# Refining an antibody against a bacterial plasmid stabilization protein

The target is a plasmid stabilization protein from bacteria, and the sequence used here may cover just one domain of it.

Target sequence: MNSSENSTYKVQLLAQPRSYLKRVDRATQKRIATAIEAISANPVSGPNIKPLRGFTQKYRYRVGDIRIIYNVKIEERLIIIEVIGPRGDVYKK

The site spans helices and neighbouring strands. It includes a hydrophobic patch (Val11, Leu13, Leu21, Ala33, Ile36) and charged residues such as Glu5, Lys10, Lys30, Glu37 and Arg77.

The binder is an antibody Fv, made of a heavy-chain and a light-chain variable domain.

Starting design: VH: QVQLVQSGAEVKKPGASVKVSCKAFGYSFIFHAIHWVRQAPGQGLEWVGWILPHSGNTKYAQKFQGRVTMTRDTSISTAYMELSRLRSDDTAVYYCARGGLGPSLFDEGVWGQGTMVTVSS VL: DIQMTQSPSSVSASVGDRVTIACRASQDIYKFLNWYQQRPGKAPQLLIYAASNLQSGVPSRFSGSGSGTDFTLTINSLQPEDFATYYCQQGFSRSLTFGGGTKLEIK

Predicted complex (target, then binder):
């Protein structure tokens, strides 16, 4: 079973994504909102999704030059958005 | 501070319509569903439906399908619920509540103050 | 629709008592279960989300447990402000549903 219709993931944003969204313009906010909805429907596969090397259950979603880094807690049906930002910024650590 | 502020109380006759507003403050309006929940006097909570502000997509409880319309105006961070062909058993307090990202109350505790709608002949 | 059955429908208790309220879902909802408190004349307020996580600002005397279909809200050492109505609510389905409520009254 486990169809995407019965299994839509819930999404939480950490502090950095919440701050980032306050700083960007409305057009960018809308693009990111559309991406988050897509992630919630199918978080682990898709043309804009790649798993992060060295991590289990972490992925990045591509929105133009913006990257969304998220953790998928499959058993809880929960996605935690950890970082949003330009490509060059989200991988700095 | 995150806050939802609703329009004031309404008194309507059977057969009329009512439109309740819910203005959001303190967060990015387009990222969170807005749910509408009602409570008749002395009764429990009843979910009416949700709207996703960024797309305008909605889902209504089957009981209200055909009588409820949910809309929003993202330029003023306001959601609306319109209920038509009112009956006396539509008398209730109508609440808006901020959901999580997607159609859920899962990670939210922010509710509007409620709007009393009274339907009487 | 996912039916949520709450029990008991009412309970009388004294300040300092421990109270347990049950909620049962008609199908597996994993941990997508919230608990709300509603005082007379006020909007509901979130107490517990995802079955067991305390909402910010909620006293530690509140706790939640369960997963799947069976869930419990526990209030340890009742305080005067805890006399209210409590609702469970499933957020698993895109069509949300609430339990019928449990009215907690002072004995």

Residues are numbered sequentially along each chain. At the outset, heavy-chain Phe31 and Leu101 cover the hydrophobic patch, and heavy-chain His54 hydrogen bonds to target Glu37. Light-chain Phe32 rests against target Lys10, Glu76 and Arg77.

Each round edits the working design, meaning the best one so far. All structures and changes in binding described here are predictions, not measurements.

## Round 1

Heavy-chain I30H/P103T gives a predicted loss. In CDR-H1, heavy-chain Ile30 lies against target Gln29 and Lys30, while heavy-chain Pro103 in CDR-H3 only grazes target Lys10. The edited antibody cannot be placed reliably on the target, so there are no new contacts to explain the loss. The starting design stays.

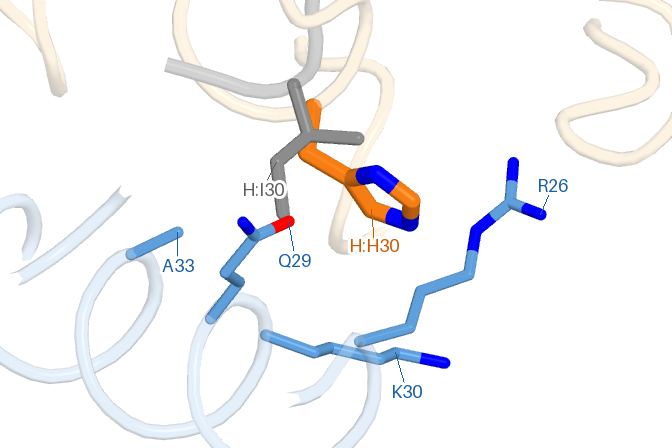
Heavy-chain I30H beside target Gln29 and Lys30, with the old side chain in gray, the new one in orange and target residues in blue. These views use one predicted model apiece and draw its polar contacts as dashes; only those that persist from model to model count as bonds in the text.

## Round 2

Heavy-chain F106Y with light-chain F32Y leaves predicted binding about the same. Light-chain Tyr32 in CDR-L1 keeps the phenylalanine's packing and adds hydrogen bonds to the backbone of target Glu76, Arg77 and Leu78. Heavy-chain residue 106 in CDR-H3 goes from no consistent contact to brushing target Lys10.

A hydroxyl must give up water to bond with a protein, which may be why the new bonds bring no net benefit. Neither edit is kept.

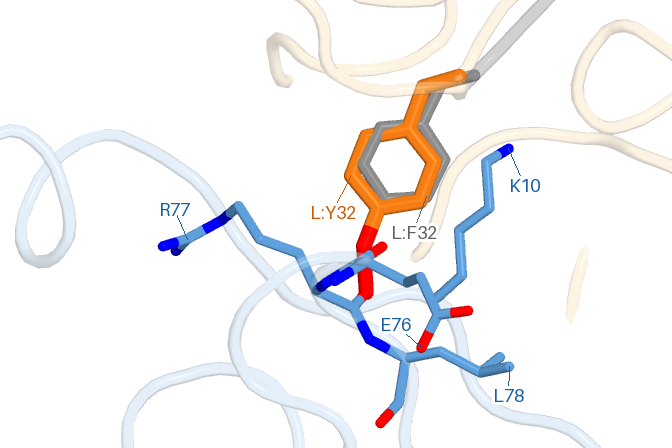
Light-chain F32Y with target Lys10, Glu76, Arg77 and Leu78.

## Round 3

With heavy-chain F31L/P103W, predicted affinity increases. Heavy-chain Leu31 in CDR-H1 still meets target Leu21 and Gln29, but gives up the phenylalanine's reach to Ile32, Ala33 and Ile36. Heavy-chain Trp103 settles against target Thr8, offering far more surface than proline. Elsewhere, heavy-chain Asn57 gains a hydrogen bond to target Glu37, and heavy-chain Leu101 leaves target Val11.

Less bulk in one loop and more in another may seat the antibody better, though the effects cannot be separated. Both edits enter the working design.

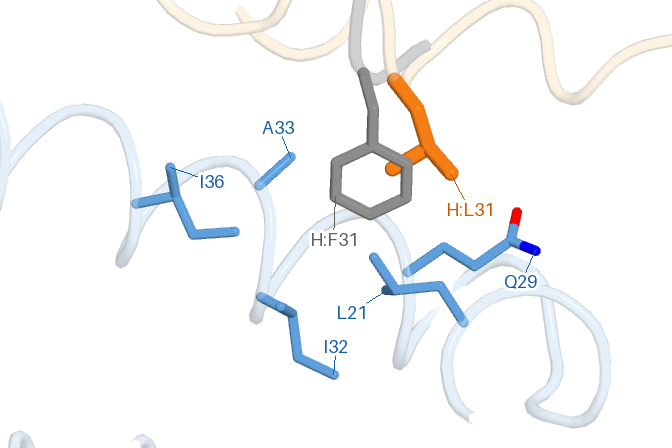
Heavy-chain F31L among target Leu21, Gln29, Ile32, Ala33 and Ile36.

## Round 4

Heavy-chain I30T with light-chain F92Y comes out far behind in the prediction. Beforehand, heavy-chain Ile30 contacts target Gln29 and Lys30, and light-chain Phe92 in CDR-L3 contacts target Asn6 and Arg77. Both edits put a hydroxyl on a nonpolar contact surface, which could be costly, but the model finds no convincing arrangement in which to check this. Both are discarded.

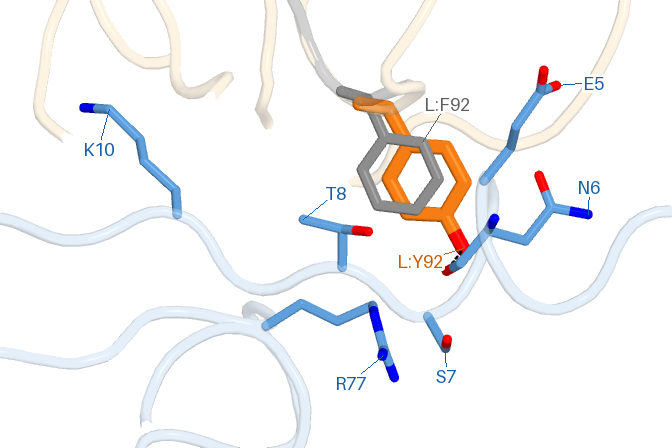
Light-chain F92Y near target Asn6, Lys10 and Arg77.

## Round 5

Predicted binding is weaker after heavy-chain L101V with light-chain F92W. The shorter valine in CDR-H3 keeps target Leu13 but no longer reaches Ile36. The tryptophan keeps target Arg77 but loses Asn6, so a larger ring does not guarantee more contact. Heavy-chain Leu52 and Asn57 also let go of target Glu37, suggesting that the disturbance spreads beyond the edited sites. The working design is unchanged.

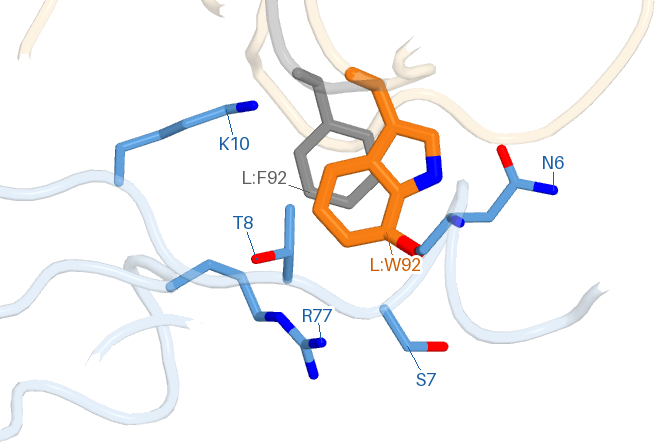
Light-chain F92W alongside target Asn6, Lys10 and Arg77.

## Round 6

Light-chain Y30N/F92T comes out about level in the prediction. In CDR-L1, light-chain Tyr30 leans on target Glu75 and Arg77, whereas asparagine finds no lasting partner. Light-chain Thr92 only skims target Asn6 and loses Arg77.

The antibody also shifts. Heavy-chain Leu31, His54 and Leu101 pick up target Ala33, Thr34 and Val11 respectively, while other contacts disappear, including the bond from heavy-chain Asn57 to target Glu37. These changes may roughly cancel. The edits are not carried forward.

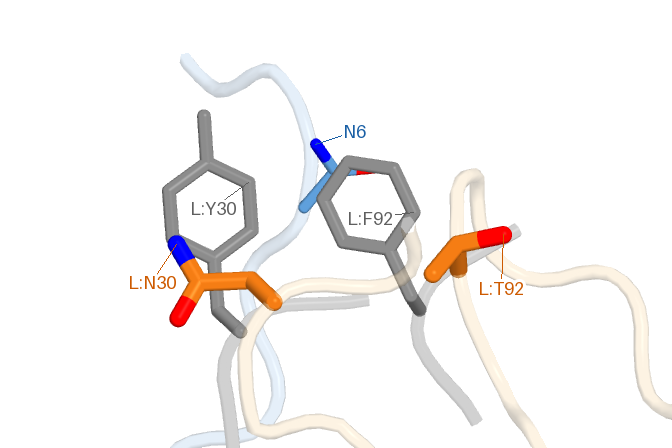
Light-chain Y30N/F92T and target Asn6, with the old binder laid onto the new pose.

## Round 7

Heavy-chain I30Y/K59N is less likely to bind, by the model. The tyrosine keeps target Lys30 but trades Gln29 for Arg26. In CDR-H2, heavy-chain Lys59 forms a salt bridge with target Glu5, which the shorter, neutral asparagine cannot replace. Heavy-chain Phe106 also loses target Lys10. The missing charge pair is a plausible cause, although the tyrosine may contribute. Both edits are dropped.

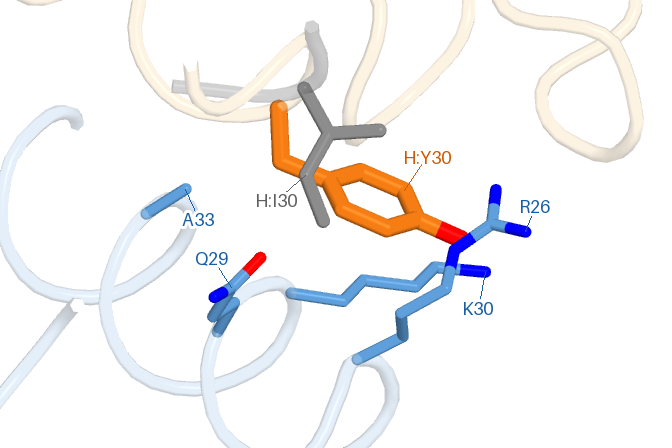
Heavy-chain I30Y with target Arg26, Gln29, Lys30 and Ala33.

## Round 8

Light-chain F32R/R94Y makes little difference to predicted affinity. In CDR-L3, light-chain Arg94 has only glancing contacts, whereas tyrosine lies along target Ser7 to Lys10 and hydrogen bonds to the backbone of target Tyr9. Heavy-chain Ser104 gains a bond to the backbone of target Val11.

However, light-chain Arg32 leaves target Lys10 and Arg77 for Leu78, perhaps repelled by their positive charges, and heavy-chain Phe106 loses target Lys10. One edit could be masking the other. Neither is adopted.

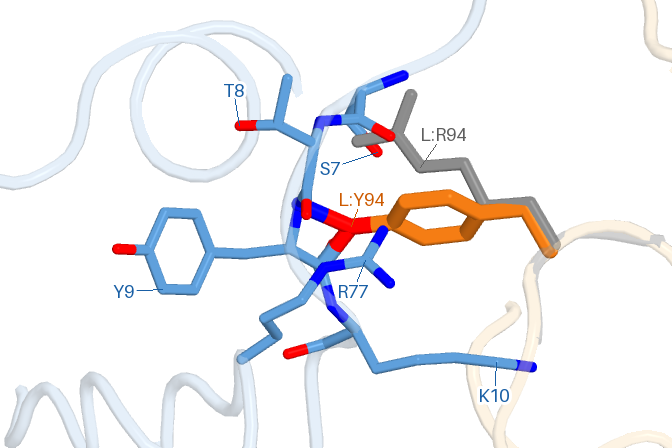
Light-chain R94Y with target Ser7, Thr8, Tyr9 and Lys10, the old binder overlaid on the new pose.

## Round 9

Predicted affinity decreases with heavy-chain I30Q and light-chain F32Q. Heavy-chain Gln30 exchanges packing against target Gln29 and Lys30 for a hydrogen bond to the backbone of target Arg26. Light-chain Gln32 retains target Lys10 but loses Arg77. Heavy-chain Ser104 again bonds to the backbone of target Val11.

Lysine and arginine have long carbon stems that suit nonpolar neighbours, and the new bonds apparently do not repay the loss of that packing. The working design stands.

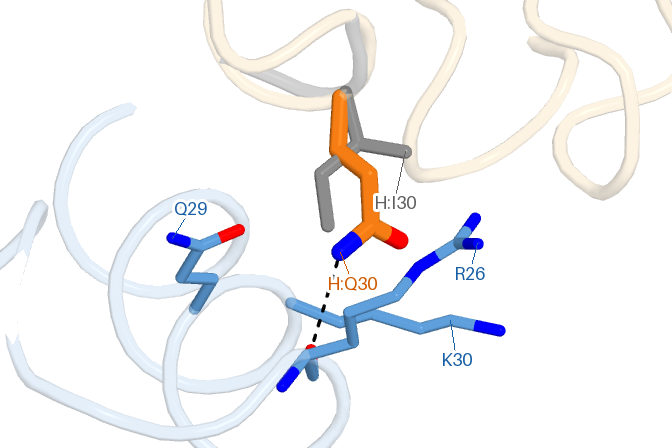
Heavy-chain I30Q next to target Arg26, Gln29 and Lys30.

## Round 10

Heavy-chain L31F/N57L produces a large predicted loss. The restored phenylalanine regains target Ile32, Ala33 and Ile36, and heavy-chain Leu101 regains target Val11. But heavy-chain Leu57 in CDR-H2 cannot donate asparagine's hydrogen bond to target Glu37. The backbone bond from heavy-chain Thr74 to target Arg26 also goes, as does the contact of heavy-chain Phe106 with target Lys10.

Wider hydrophobic coverage seems a poor exchange for these interactions. Neither edit is kept.

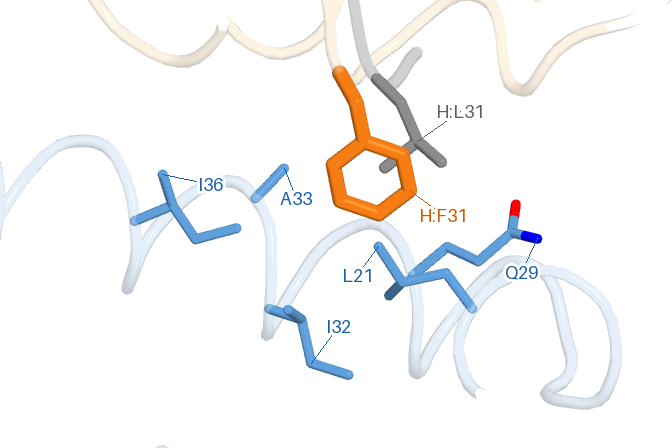
Heavy-chain L31F among target Leu21, Gln29, Ile32, Ala33 and Ile36.

## Round 11

Heavy-chain L101D/W103F comes out behind in the prediction. The aspartate keeps target Leu13 and forms a salt bridge with target Arg18, but loses Ile36. The ring at heavy-chain position 103 moves from target Thr8 to Ala33. Placing a charge against a hydrophobic patch may cost more than the salt bridge returns. The pair is set aside.

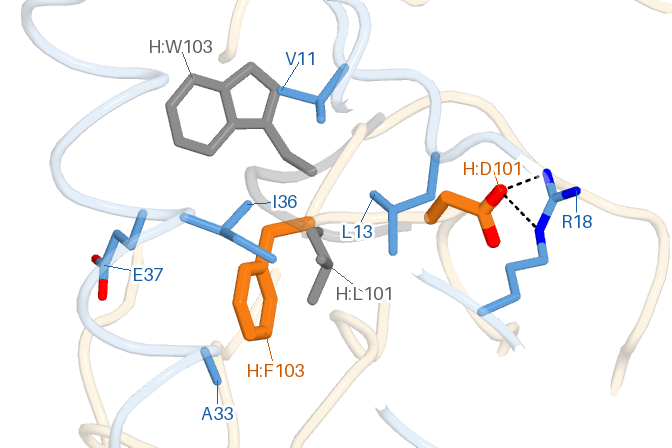
Heavy-chain L101D/W103F with target Leu13, Arg18, Ala33 and Ile36, the old binder superimposed on the new pose.

## Round 12

Heavy-chain I30Y/N57F is far less likely to bind, by the model. The edits replace the isoleucine lying on target Gln29 and Lys30 and the asparagine bonded to target Glu37. No trustworthy pose emerges, so the cause is uncertain. As in round 10, though, a large loss accompanies a side chain at heavy-chain position 57 that cannot hydrogen bond. Both edits are rejected.

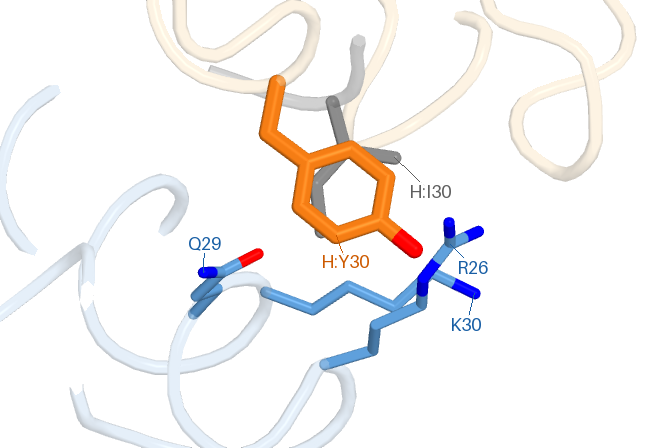
Heavy-chain I30Y near target Arg26, Gln29 and Lys30.

## Round 13

Heavy-chain G102Y/W103F yields a predicted gain. Heavy-chain Gly102 in CDR-H3 has no stable contact, while tyrosine reaches target Ala33 and Ile36. Heavy-chain Phe103 leaves target Thr8 and makes a backbone-to-backbone hydrogen bond with target Val11. Light-chain Ser95 gains a bond to target Glu5, and heavy-chain Phe106 loses target Lys10.

The tyrosine plausibly fills space vacated in round 3 while the loop pairs with the target's strand, but neither edit is tested alone. Both join the working design.

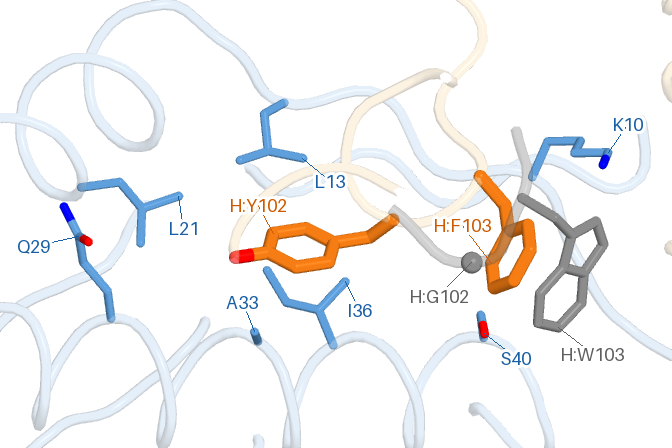
Heavy-chain G102Y/W103F with target Lys10, Leu13, Ala33, Ile36 and Ser40.

## Round 14

Predicted binding is stronger with heavy-chain H54W/F103W. In CDR-H2, heavy-chain Trp54 preserves histidine's contacts with target Ala33 and Thr34 and its hydrogen bond to Glu37, and extends to target Lys30. Tryptophan may suit this helix because it offers a broader ring while retaining an NH donor.

Heavy-chain Trp103 now rests on target Lys10. Heavy-chain Tyr102 trades target Ala33 for Ser40, heavy-chain Ile30 adds target Arg26, and light-chain Tyr30 loses target Glu75 and Glu76. The edits are carried forward together.

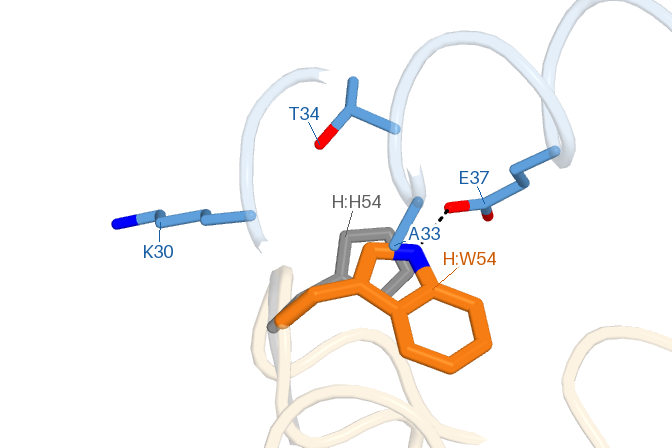
Heavy-chain H54W against target Lys30, Ala33, Thr34 and Glu37.

## Round 15

With heavy-chain L31Q and light-chain F92Y, predicted affinity decreases sharply. The glutamine stays on target Gln29 but swaps packing against target Leu21 for a bond to its backbone. The tyrosine keeps the phenylalanine's contacts and adds a hydrogen bond to target Arg77.

Although CDR-H3 gains some packing, heavy-chain Ser28 loses its bond to target Gln29, and heavy-chain Trp54 loses target Lys30 and Thr34. A poorer fit along this helix may outweigh the additions. Neither edit is retained.

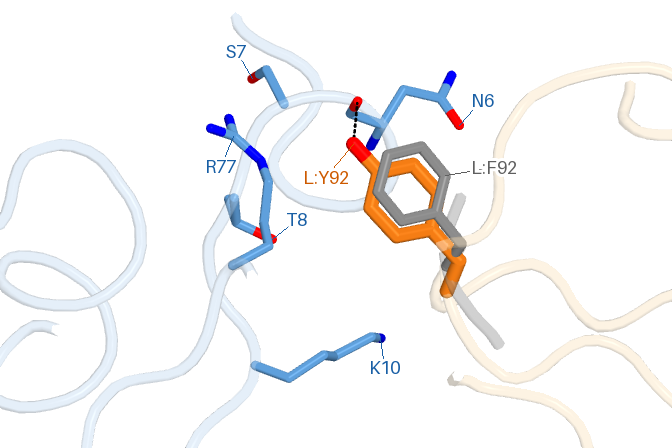
Light-chain F92Y with target Asn6, Lys10 and Arg77.

## Round 16

Heavy-chain L52H with light-chain F92Y makes predicted binding much weaker. In the working design, heavy-chain Leu52 in CDR-H2 just brushes target Glu37, while light-chain Phe92 lies on target Arg77 and bonds through its backbone to target Lys10. The variant has no dependable pose, so contacts cannot explain the result. F92Y has now accompanied large losses with three different partners, which casts suspicion on it without isolating it. The working design stays.

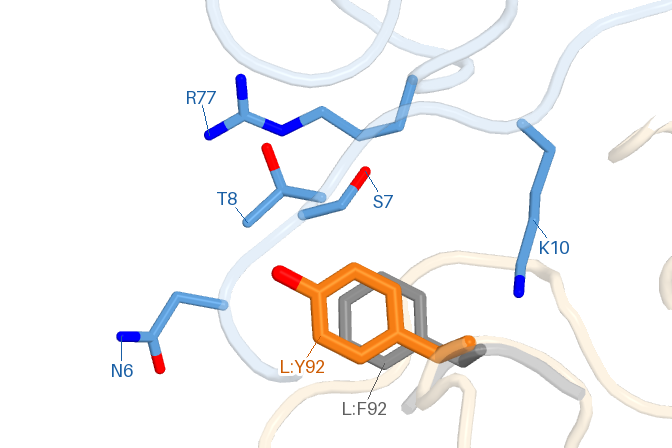
Light-chain F92Y beside target Asn6, Thr8, Lys10 and Arg77.

## Round 17

Heavy-chain Y102W/W103F leaves predicted affinity essentially unchanged. Heavy-chain Trp102 keeps target Glu37 but loses Ser40, and the backbone bond to target Val11 passes from heavy-chain residue 102 to 103. The loop seems to tolerate a different pair of rings while keeping its hold on the strand. The edits are not taken up.

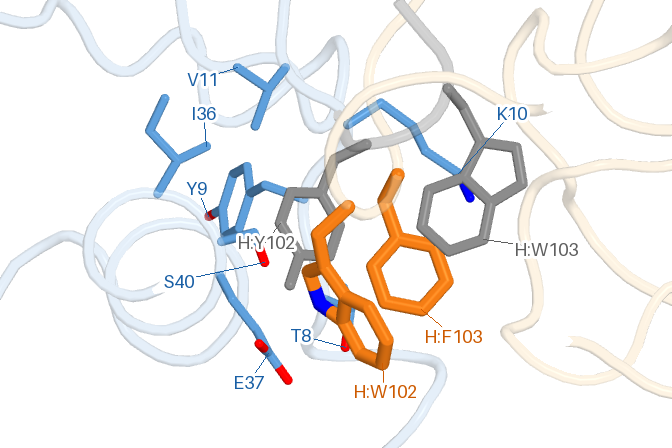
Heavy-chain Y102W/W103F with target Lys10, Val11, Glu37 and Ser40.

## The final design

The best design is the one from round 14, which comes out far ahead of the start in the prediction. It carries heavy-chain F31L/H54W/G102Y/P103W and an unchanged light chain. Its interface is modelled with moderate confidence.

Final design: VH: QVQLVQSGAEVKKPGASVKVSCKAFGYSFILHAIHWVRQAPGQGLEWVGWILPWSGNTKYAQKFQGRVTMTRDTSISTAYMELSRLRSDDTAVYYCARGGLYWSLFDEGVWGQGTMVTVSS VL: DIQMTQSPSSVSASVGDRVTIACRASQDIYKFLNWYQQRPGKAPQLLIYAASNLQSGVPSRFSGSGSGTDFTLTINSLQPEDFATYYCQQGFSRSLTFGGGTKLEIK

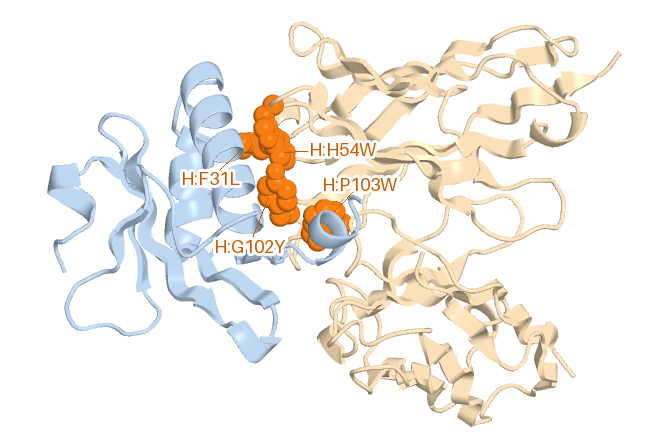
The final complex, with the target in pale blue, the binder in pale orange and side chains that differ from the start as orange spheres.

## What this target wants from a binder

Because edits always come in pairs here, preferences at single positions are inferences.

Along the target's helix, the predictions favor aliphatic side chains at heavy-chain positions 30 and 31: isoleucine against target Arg26, Gln29 and Lys30, and leucine against target Leu21. They favor hydrogen bond donors facing target Glu37, supplied by heavy-chain Trp54 and Asn57.

In CDR-H3, they favor heavy-chain Leu101 on target Leu13, followed by aromatic residues at 102 and 103, with the loop's backbone bonded to target Val11. Light-chain Tyr30, Phe32 and Phe92 gather around target Arg77, with the phenylalanines also engaging target Lys10. Some replacements there are tolerated, but none comes with a predicted gain.

The predictions argue against polar or aromatic replacements for heavy-chain Ile30, glutamine for heavy-chain Leu31, nonpolar replacements for heavy-chain Asn57, and shorter or charged ones for heavy-chain Leu101. They also discourage removing the charge of heavy-chain Lys59 or enlarging light-chain Phe92, especially to tyrosine. Overall, they favor adding packing while preserving the bonds to target Glu37, and give little reward for a new polar contact made at the expense of packing.